A binder at this site has to cover greasy leucine and valine side chains without stranding the charged residues that lie among them. The surface is built from helices and loops of a tetratricopeptide repeat family protein from Synechococcus, and the binder is a nanobody (VHH). All structures and binding changes described here come from computer prediction, not from laboratory measurement.

Target sequence: MGKGQLTKAIGVGMGLVILSACRSSHLEADSCLADVEANALDRALQRCNRVVKAHPQDPRPRNDRFLLHTLLQNKQAACQDIAQAAALLQASGAKSHNDLRAEILVRADSCR

Starting nanobody, numbered sequentially rather than by an antibody scheme: EVQLVESGGGLVQAGGSLRLSCVASGITLSTAIMAWYRQPPGNERDWVATIHGDIIVYADSVKGRFTVSRDNAKNTLYLQMNSLEPEDTATYYCWDYLRRIWGQGTLVTVSS

The two are predicted to dock like this:
Amino acid sequence: MGKGQLTKAIGVGMGLVILSACRSSHLEADSCLADVEANALDRALQRCNRVVKAHPQDPRPRNDRFLLHTLLQNKQAACQDIAQAAALLQASGAKSHNDLRAEILVRADSCR
Amino acid sequence: EVQLVESGGGLVQAGGSLRLSCVASGITLSTAIMAWYRQPPGNERDWVATIHGDIIVYADSVKGRFTVSRDNAKNTLYLQMNSLEPEDTATYYCWDYLRRIWGQGTLVTVSS
């Protein structure tokens, strides 16, 4: 029984594992744009709707859905998503990467 | 590895025209989701246009003056800018949405 195997299991820490043991069979938060084809934007949108629902506190799927709505020329829905993504960043207080924060702020500004 | 290289920027008088190029390597532009952004001096990046397949969407501020096109044989994205105004002064960037990669930018200065 190698300590290396126990270290892997214990090294993650109980609180941080998020108990991925339940295997997230849901869509990953960054998966909205995984299969975007120009002739199937509605299908991409339906997939991203499910990702947003599965990750309501993560700004990333709403930021990605902004793009899908933009390509569909639905400015009102796009701007609703980016406003919420901006609010989620602000509420988190997290030191987000400059690229994600900058992307969301640029998109929100385009809605004014 | 994906690389995006912008060129074609320079100094131009108001009312003039410029054509910017974004040469891509490591991706196929015909299937990519690409954008032009610009960053005015001292300000945040602004969205200019997005292209995916045959779908092109423009920001209201450039509609009718700017045109995006793509040369698939050269794997190059273009931004034709006409009727330039001092407010168009900015560093212009191309962006790959799926890989989240910026080019280095090309500076456009529009003098009155």

In the starting model, the binder's Ile33, Tyr97 and Leu98 rest on a nonpolar patch formed by the target's Leu33, Val36 and Leu67. In CDR2, His52 reaches the target loop around Ala38, and Val57 touches target Thr70. From the framework, Tyr37 meets target Val106 and Trp47 meets Thr70. Binder Asp60 pairs with target Lys75, and binder Arg100 with target Asp64 and Glu103.

Each mutant is compared with the working design, meaning the best one up to that point. Edits are always to the binder.

## Val57Tyr

Think of Val57Tyr as a large downgrade to predicted binding. Val57, in CDR2, sits against the target's Thr70, whereas the tyrosine mutant yields no reliable model of the complex. A phenol ring may be too bulky for this spot. Valine stays.

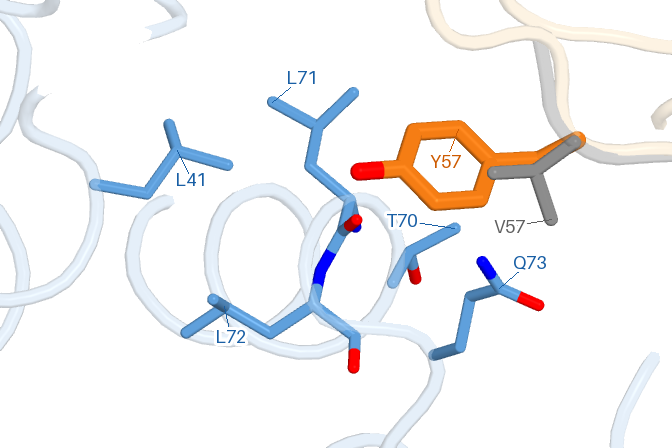
Val57Tyr laid onto the earlier pose near target Thr70, Leu71 and Gln73, with the old side chain gray, the new one orange and target residues blue. In every panel, a dashed line is a polar contact in that particular model; a bond that most other predictions lack is treated as absent in the text.

## Leu98Ser

Variant Leu98Ser, modelled against the target, shows a large loss in affinity. Leu98, in CDR3, makes a leucine-to-leucine contact with the target's Leu33, and with serine the binder cannot be placed with confidence. A short, polar side chain probably leaves that greasy surface uncovered. Leucine is kept.

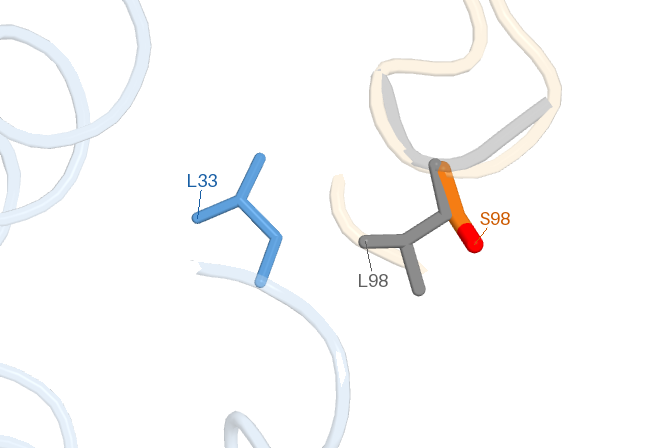
Leu98Ser laid onto the earlier pose, beside target Leu33.

## Ile33Trp

For Ile33Trp, predicted binding to the target is much lower. The CDR1 isoleucine lies against the target's Val36 and Leu67, while the mutant has no dependable binding geometry. Both side chains are hydrophobic, so the likely difficulty is the size and flat shape of the indole. The edit is dropped.

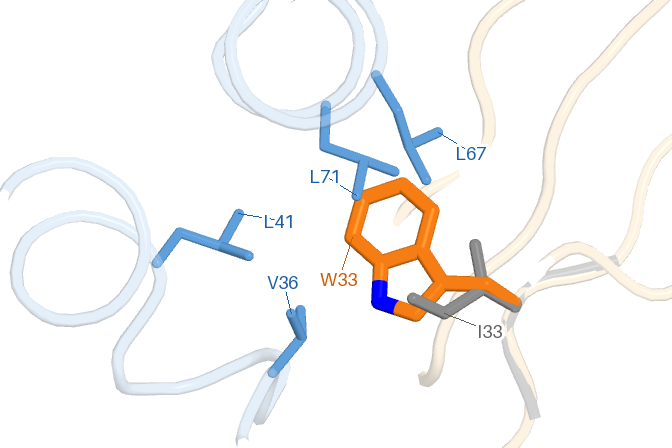
Ile33Trp laid onto the earlier pose, among target Val36, Leu41, Leu67 and Leu71.

## Ile56Glu

Ile56Glu may render the binder more potent than the working design, according to the prediction. Neither side chain at this CDR2 position keeps up a contact with the target, so the interface offers no explanation for the gain. Glu56 enters the working design.

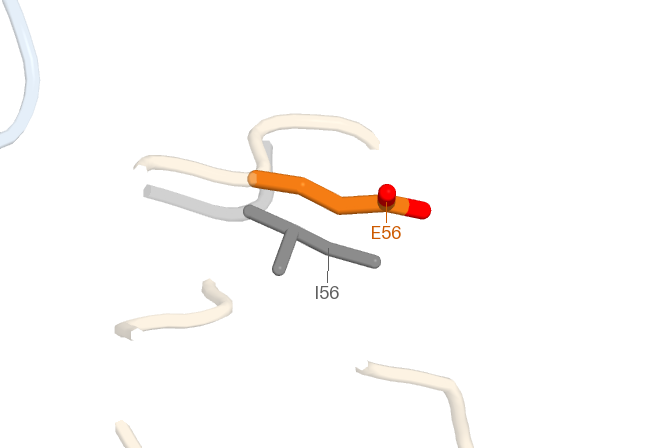
Ile56Glu, with no target residue close enough to draw.

## Thr50Trp

The modelled interaction of the Thr50Trp mutant keeps roughly the strength of the working design. Thr50, in CDR2, only grazes the target's Leu67 and Leu71. Tryptophan presses against both and reaches Val36, but the binder adopts a different pose. That rearrangement may offset whatever the added burial earns. Threonine stays.

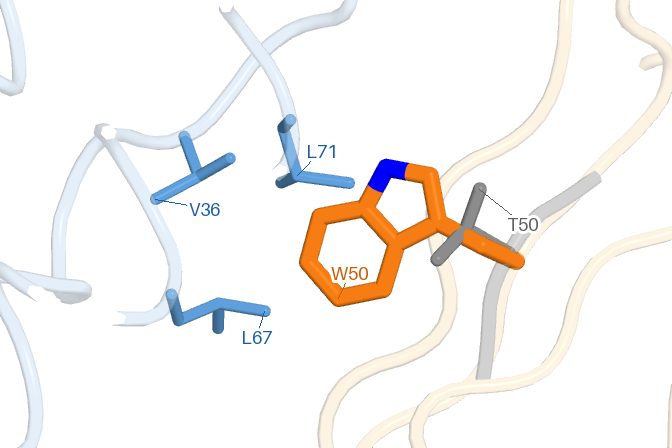
Thr50Trp with target Val36, Leu67 and Leu71, the old binder laid onto the new pose.

## His52Phe

Think of His52Phe as an upgrade to predicted binding. The CDR2 histidine hydrogen-bonds to the backbone of target Val36 and Ala38 and leans on Ala38 and Leu71. Phenylalanine gives up the hydrogen bonds and lies across Val36, Glu37, Ala38, Leu41 and Leu71, while binder Ile33 loses touch with Val36.

This largely nonpolar surface seems to reward a hydrophobic side chain more than it rewards those hydrogen bonds, which water can also supply. Phe52 is carried forward.

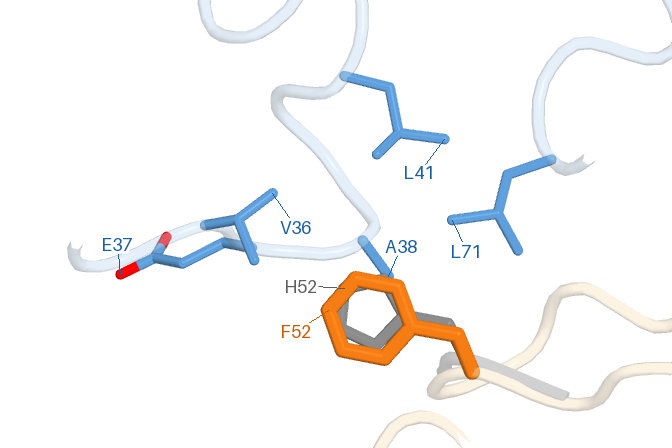
His52Phe against target Val36, Glu37, Ala38, Leu41 and Leu71.

## Arg100Gly

Variant Arg100Gly comes out with a loss in predicted affinity. The CDR3 arginine forms salt bridges with the target's Asp64 and Glu103 and also lies along Glu103. Glycine makes no lasting contact. Leaving those acids without a partner is the likely cost, perhaps along with a floppier loop. Arginine is kept.

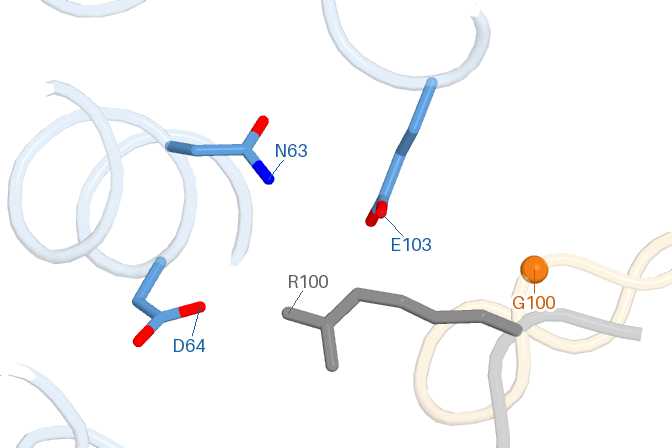
Arg100Gly near target Asn63, Asp64 and Glu103.

## Tyr97Val

For Tyr97Val, computed binding is higher. In CDR3, tyrosine touches the target's Leu67 and Arg107, whereas valine keeps only Leu67. Elsewhere, binder Ile55 comes to rest on target Leu71. The smaller side chain may let the nanobody settle more snugly onto the leucines, which would outweigh the lost contact. Val97 joins the working design.

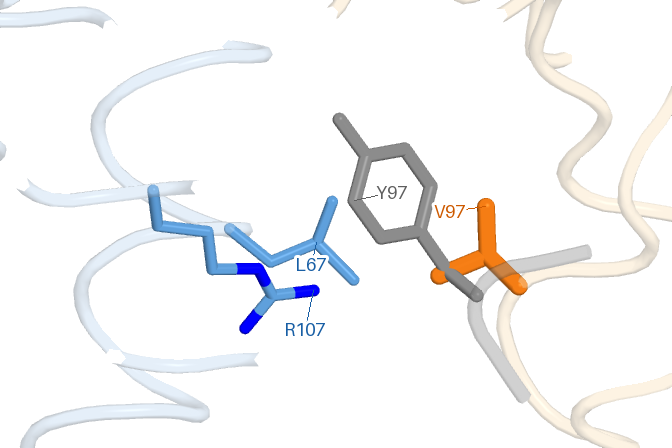
Tyr97Val with target Leu67 and Arg107.

## Ser30Arg, Ala32Ser and Val97Phe

Together, Ser30Arg, Ala32Ser and Val97Phe are predicted to render the binder far less potent. The two CDR1 positions have no persistent target contact before or after. Phe97 keeps target Leu67 and adds Arg107, much as tyrosine does, and binder Arg100 regains its salt bridge to target Asp64.

The returning ring is a reasonable suspect given Tyr97Val, but the CDR1 edits could act through loop shape, and the effects cannot be separated. None is kept.

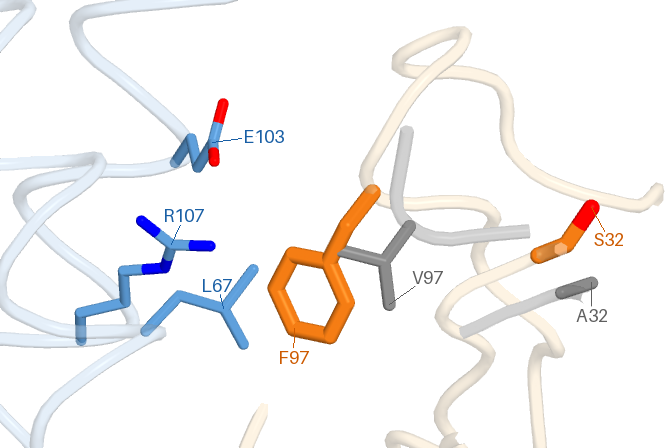
Val97Phe and Ala32Ser, with target Leu67, Glu103 and Arg107.

## Ser30Glu, Glu56Lys and Val97Tyr

The modelled interaction of the mutant combining Ser30Glu, Glu56Lys and Val97Tyr loses a great deal of strength. Positions 30 and 56 still make no sustained contact with the target. Tyr97 spans target Leu67 and Arg107, and binder Arg100 again picks up Asp64.

Once more, a ring at 97 brings extra contacts in a poorer design. Reversing a helpful edit probably contributes, though the charge changes may too. All three edits are dropped.

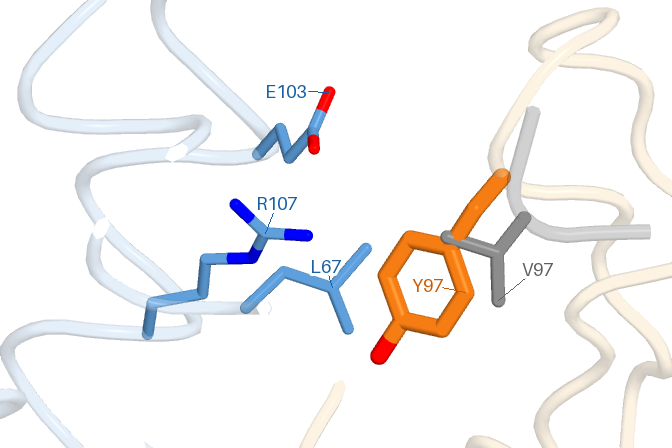
Val97Tyr with target Leu67, Glu103 and Arg107.

## Gly53Leu, Val57Ile and Leu98Val

Think of Gly53Leu, Val57Ile and Leu98Val together as a steep downgrade to predicted binding. In the working design, Gly53 in CDR2 skims the target's Ala38, Val57 now lies against Gln73, and Leu98 covers Leu33. The mutant gives no trustworthy complex. Added bulk at 53 or 57, or shorter reach at 98, could each be responsible. The working design stands.

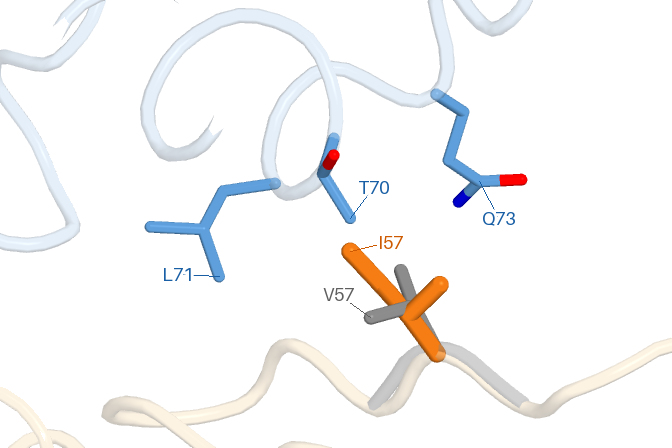
Val57Ile laid onto the earlier pose, near target Thr70, Leu71 and Gln73.

## Glu56Lys

Variant Glu56Lys, modelled against the target, shows essentially no change in affinity. Neither residue engages the target, and the indifference to charge reversal argues against an electrostatic role. It also suggests that this edit alone is not behind the loss seen when it accompanies Ser30Glu and Val97Tyr. Glutamate stays.

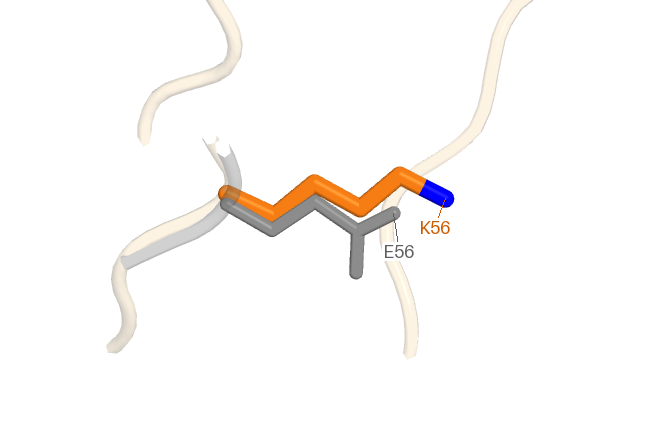
Glu56Lys, with no target residue near enough to be shown.

## Gly53Pro

For Gly53Pro, expected binding is far lower. Glycine only brushes the target's Ala38, yet with proline no convincing pose emerges. Glycine takes little room and allows backbone angles that other residues resist, and either property may matter next to binder Phe52. Both would also fit the loss in the mutant containing Gly53Leu. Glycine is kept.

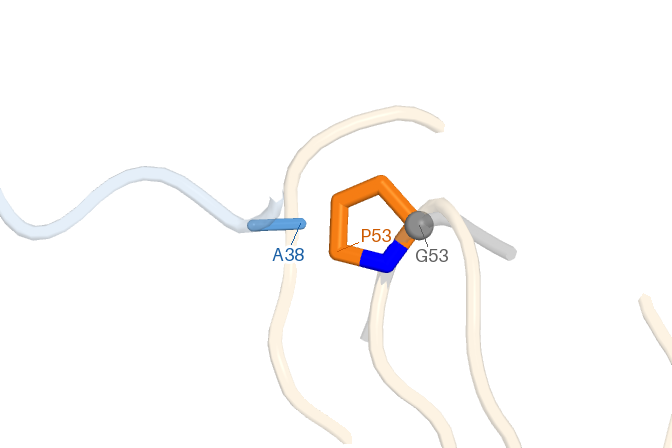
Gly53Pro laid onto the earlier pose, beside target Ala38.

## Glu56Ile

Glu56Ile is expected to leave the binder about as potent as the working design. The restored isoleucine, like glutamate, has no stable target contact. Acidic, basic and hydrophobic residues perform alike in this background, so the earlier gain from Ile56Glu should not be read as a general preference. Glu56 remains.

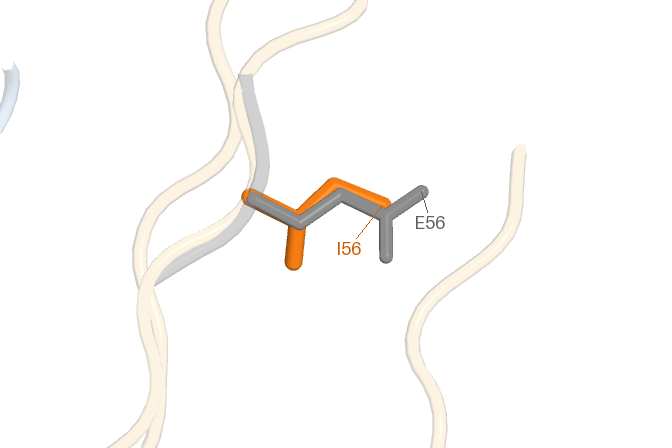
Glu56Ile, with no target residue within drawing range.

## Val57Thr

The predicted interaction of the Val57Thr mutant loses strength against the working design. Valine rests on the target's Gln73, and threonine on Thr70 instead. The two side chains are nearly the same shape, so the probable cost is a hydroxyl that sheds water without finding a partner. Together with Val57Tyr, this suggests a spot that favors something both small and nonpolar. Valine stays.

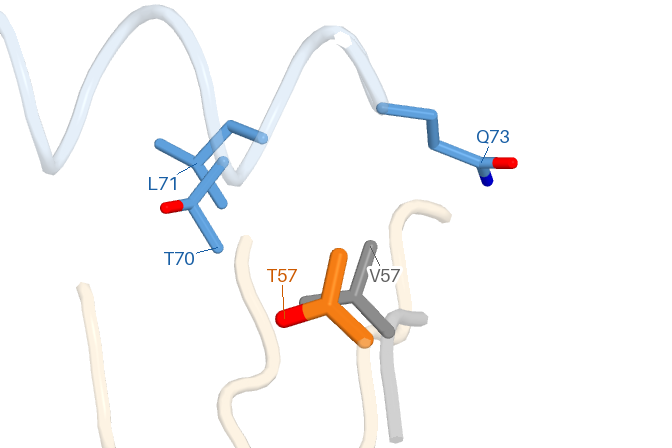
Val57Thr near target Thr70, Leu71 and Gln73.

## Val97Gly, Leu98Phe and Arg100Asn

Think of Val97Gly, Leu98Phe and Arg100Asn as a major downgrade to predicted binding. Gly97 trades a firm contact with target Leu67 for glancing ones with Leu33 and Leu67. Phe98 keeps Leu33 and adds Val36. Asn100 loses the salt bridge to Glu103 and only grazes Asp99 and Glu103. Elsewhere, binder Ile33 reaches target Leu71, and binder Trp95 reaches Arg107.

The lost charge echoes Arg100Gly, and glycine may go too far in shrinking position 97, but no edit is isolated here. None is carried forward.

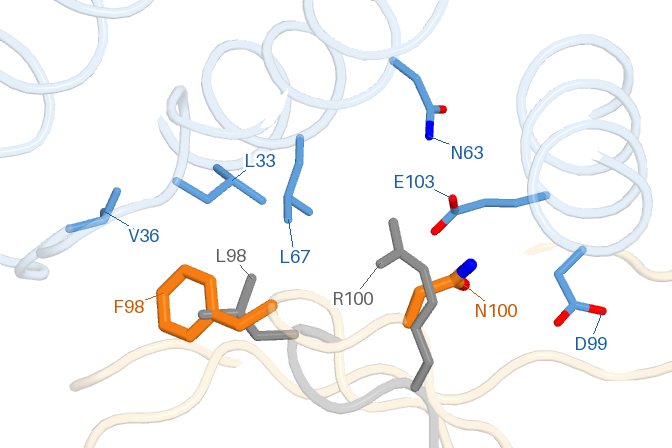
Leu98Phe and Arg100Asn, with target Leu33, Val36, Asn63, Leu67, Asp99 and Glu103.

## Phe52Leu

Variant Phe52Leu shows little change in predicted affinity. Leucine keeps the target's Ala38 and Leu71 but gives up Val36, Glu37 and Leu41, while binder Ile33 recovers its contact with Val36. That compensation may explain the tie, and an aromatic ring appears unnecessary as long as the side chain is hydrophobic. Phe52 stays.

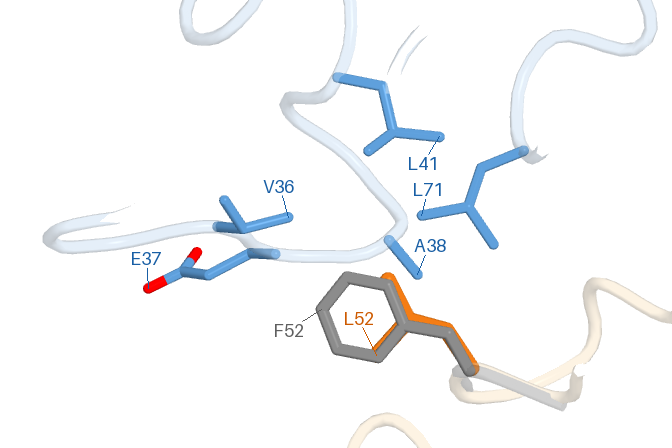
Phe52Leu against target Val36, Glu37, Ala38, Leu41 and Leu71.

## Thr31Ser, Glu56Ile and Trp95Arg

For Thr31Ser, Glu56Ile and Trp95Arg combined, computed binding is higher. Position 31 in CDR1 and position 56 have no regular contact either way. In CDR3, Trp95 has no consistent partner, but Arg95 forms a salt bridge with the target's Glu103. Binder Val57 lets go of target Gln73.

The new charge pair is the most plausible cause, and Glu56Ile is neutral alone, but Trp95Arg is never tested apart from Thr31Ser. All three edits are carried forward.

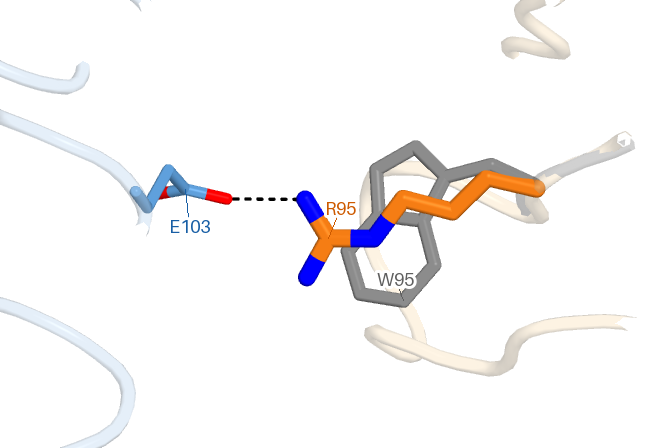
Trp95Arg with target Glu103.

## Phe52Trp

Phe52Trp is predicted to render the binder much less potent. Phenylalanine spans the target's Val36, Glu37, Ala38, Leu41 and Leu71, whereas the tryptophan mutant finds no credible placement. Since leucine and phenylalanine both fit, the indole probably exceeds the room available. Phenylalanine is kept.

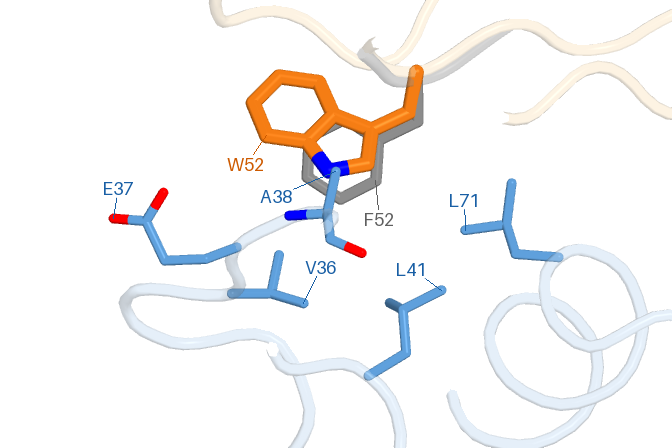
Phe52Trp laid onto the earlier pose, with target Val36, Glu37, Ala38, Leu41 and Leu71.

## The final design

The best design overall carries Thr31Ser, His52Phe, Trp95Arg and Tyr97Val, with position 56 back at isoleucine. Its predicted binding is far better than that of the starting nanobody, and its interface is modelled with confidence.

Final sequence: EVQLVESGGGLVQAGGSLRLSCVASGITLSSAIMAWYRQPPGNERDWVATIFGDIIVYADSVKGRFTVSRDNAKNTLYLQMNSLEPEDTATYYCRDVLRRIWGQGTLVTVSS

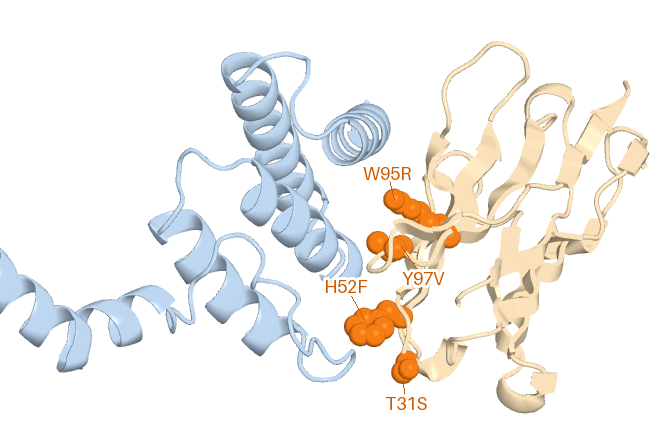
The whole final complex, with the target pale blue, the binder pale orange and side chains that differ from the start as orange spheres.

## What this target wants

The predictions favor moderately sized hydrophobic side chains over the target's nonpolar surface. Binder Phe52 and Ile55 cover the area around Ala38, Leu41 and Leu71, and leucine serves about as well at 52. Binder Ile33 and Val97 meet target Leu67, Leu98 meets Leu33, and Val57 meets Thr70. Glycine is favored at 53, while position 56 accepts varied chemistry.

The models also favor positive charge facing target Glu103, supplied by Arg100 and Arg95, although the evidence for Arg95 comes from a combined mutant. Several framework contacts persist but are untested: Tyr37 on target Val106, Trp47 on Thr70 and Ser110, and Asp60 paired with Lys75. Binder Asp46 sits close to target Asp109, a possible repulsion that is also untested.

The predictions argue against tryptophan at 33 or 52, tyrosine at 57, aromatic rings at 97, proline at 53, small polar residues at 57 or 98, and removing the charge at 100. Extra contacts are a poor guide by themselves, since the favored designs appear to be those whose side chains match the available space and the local charge.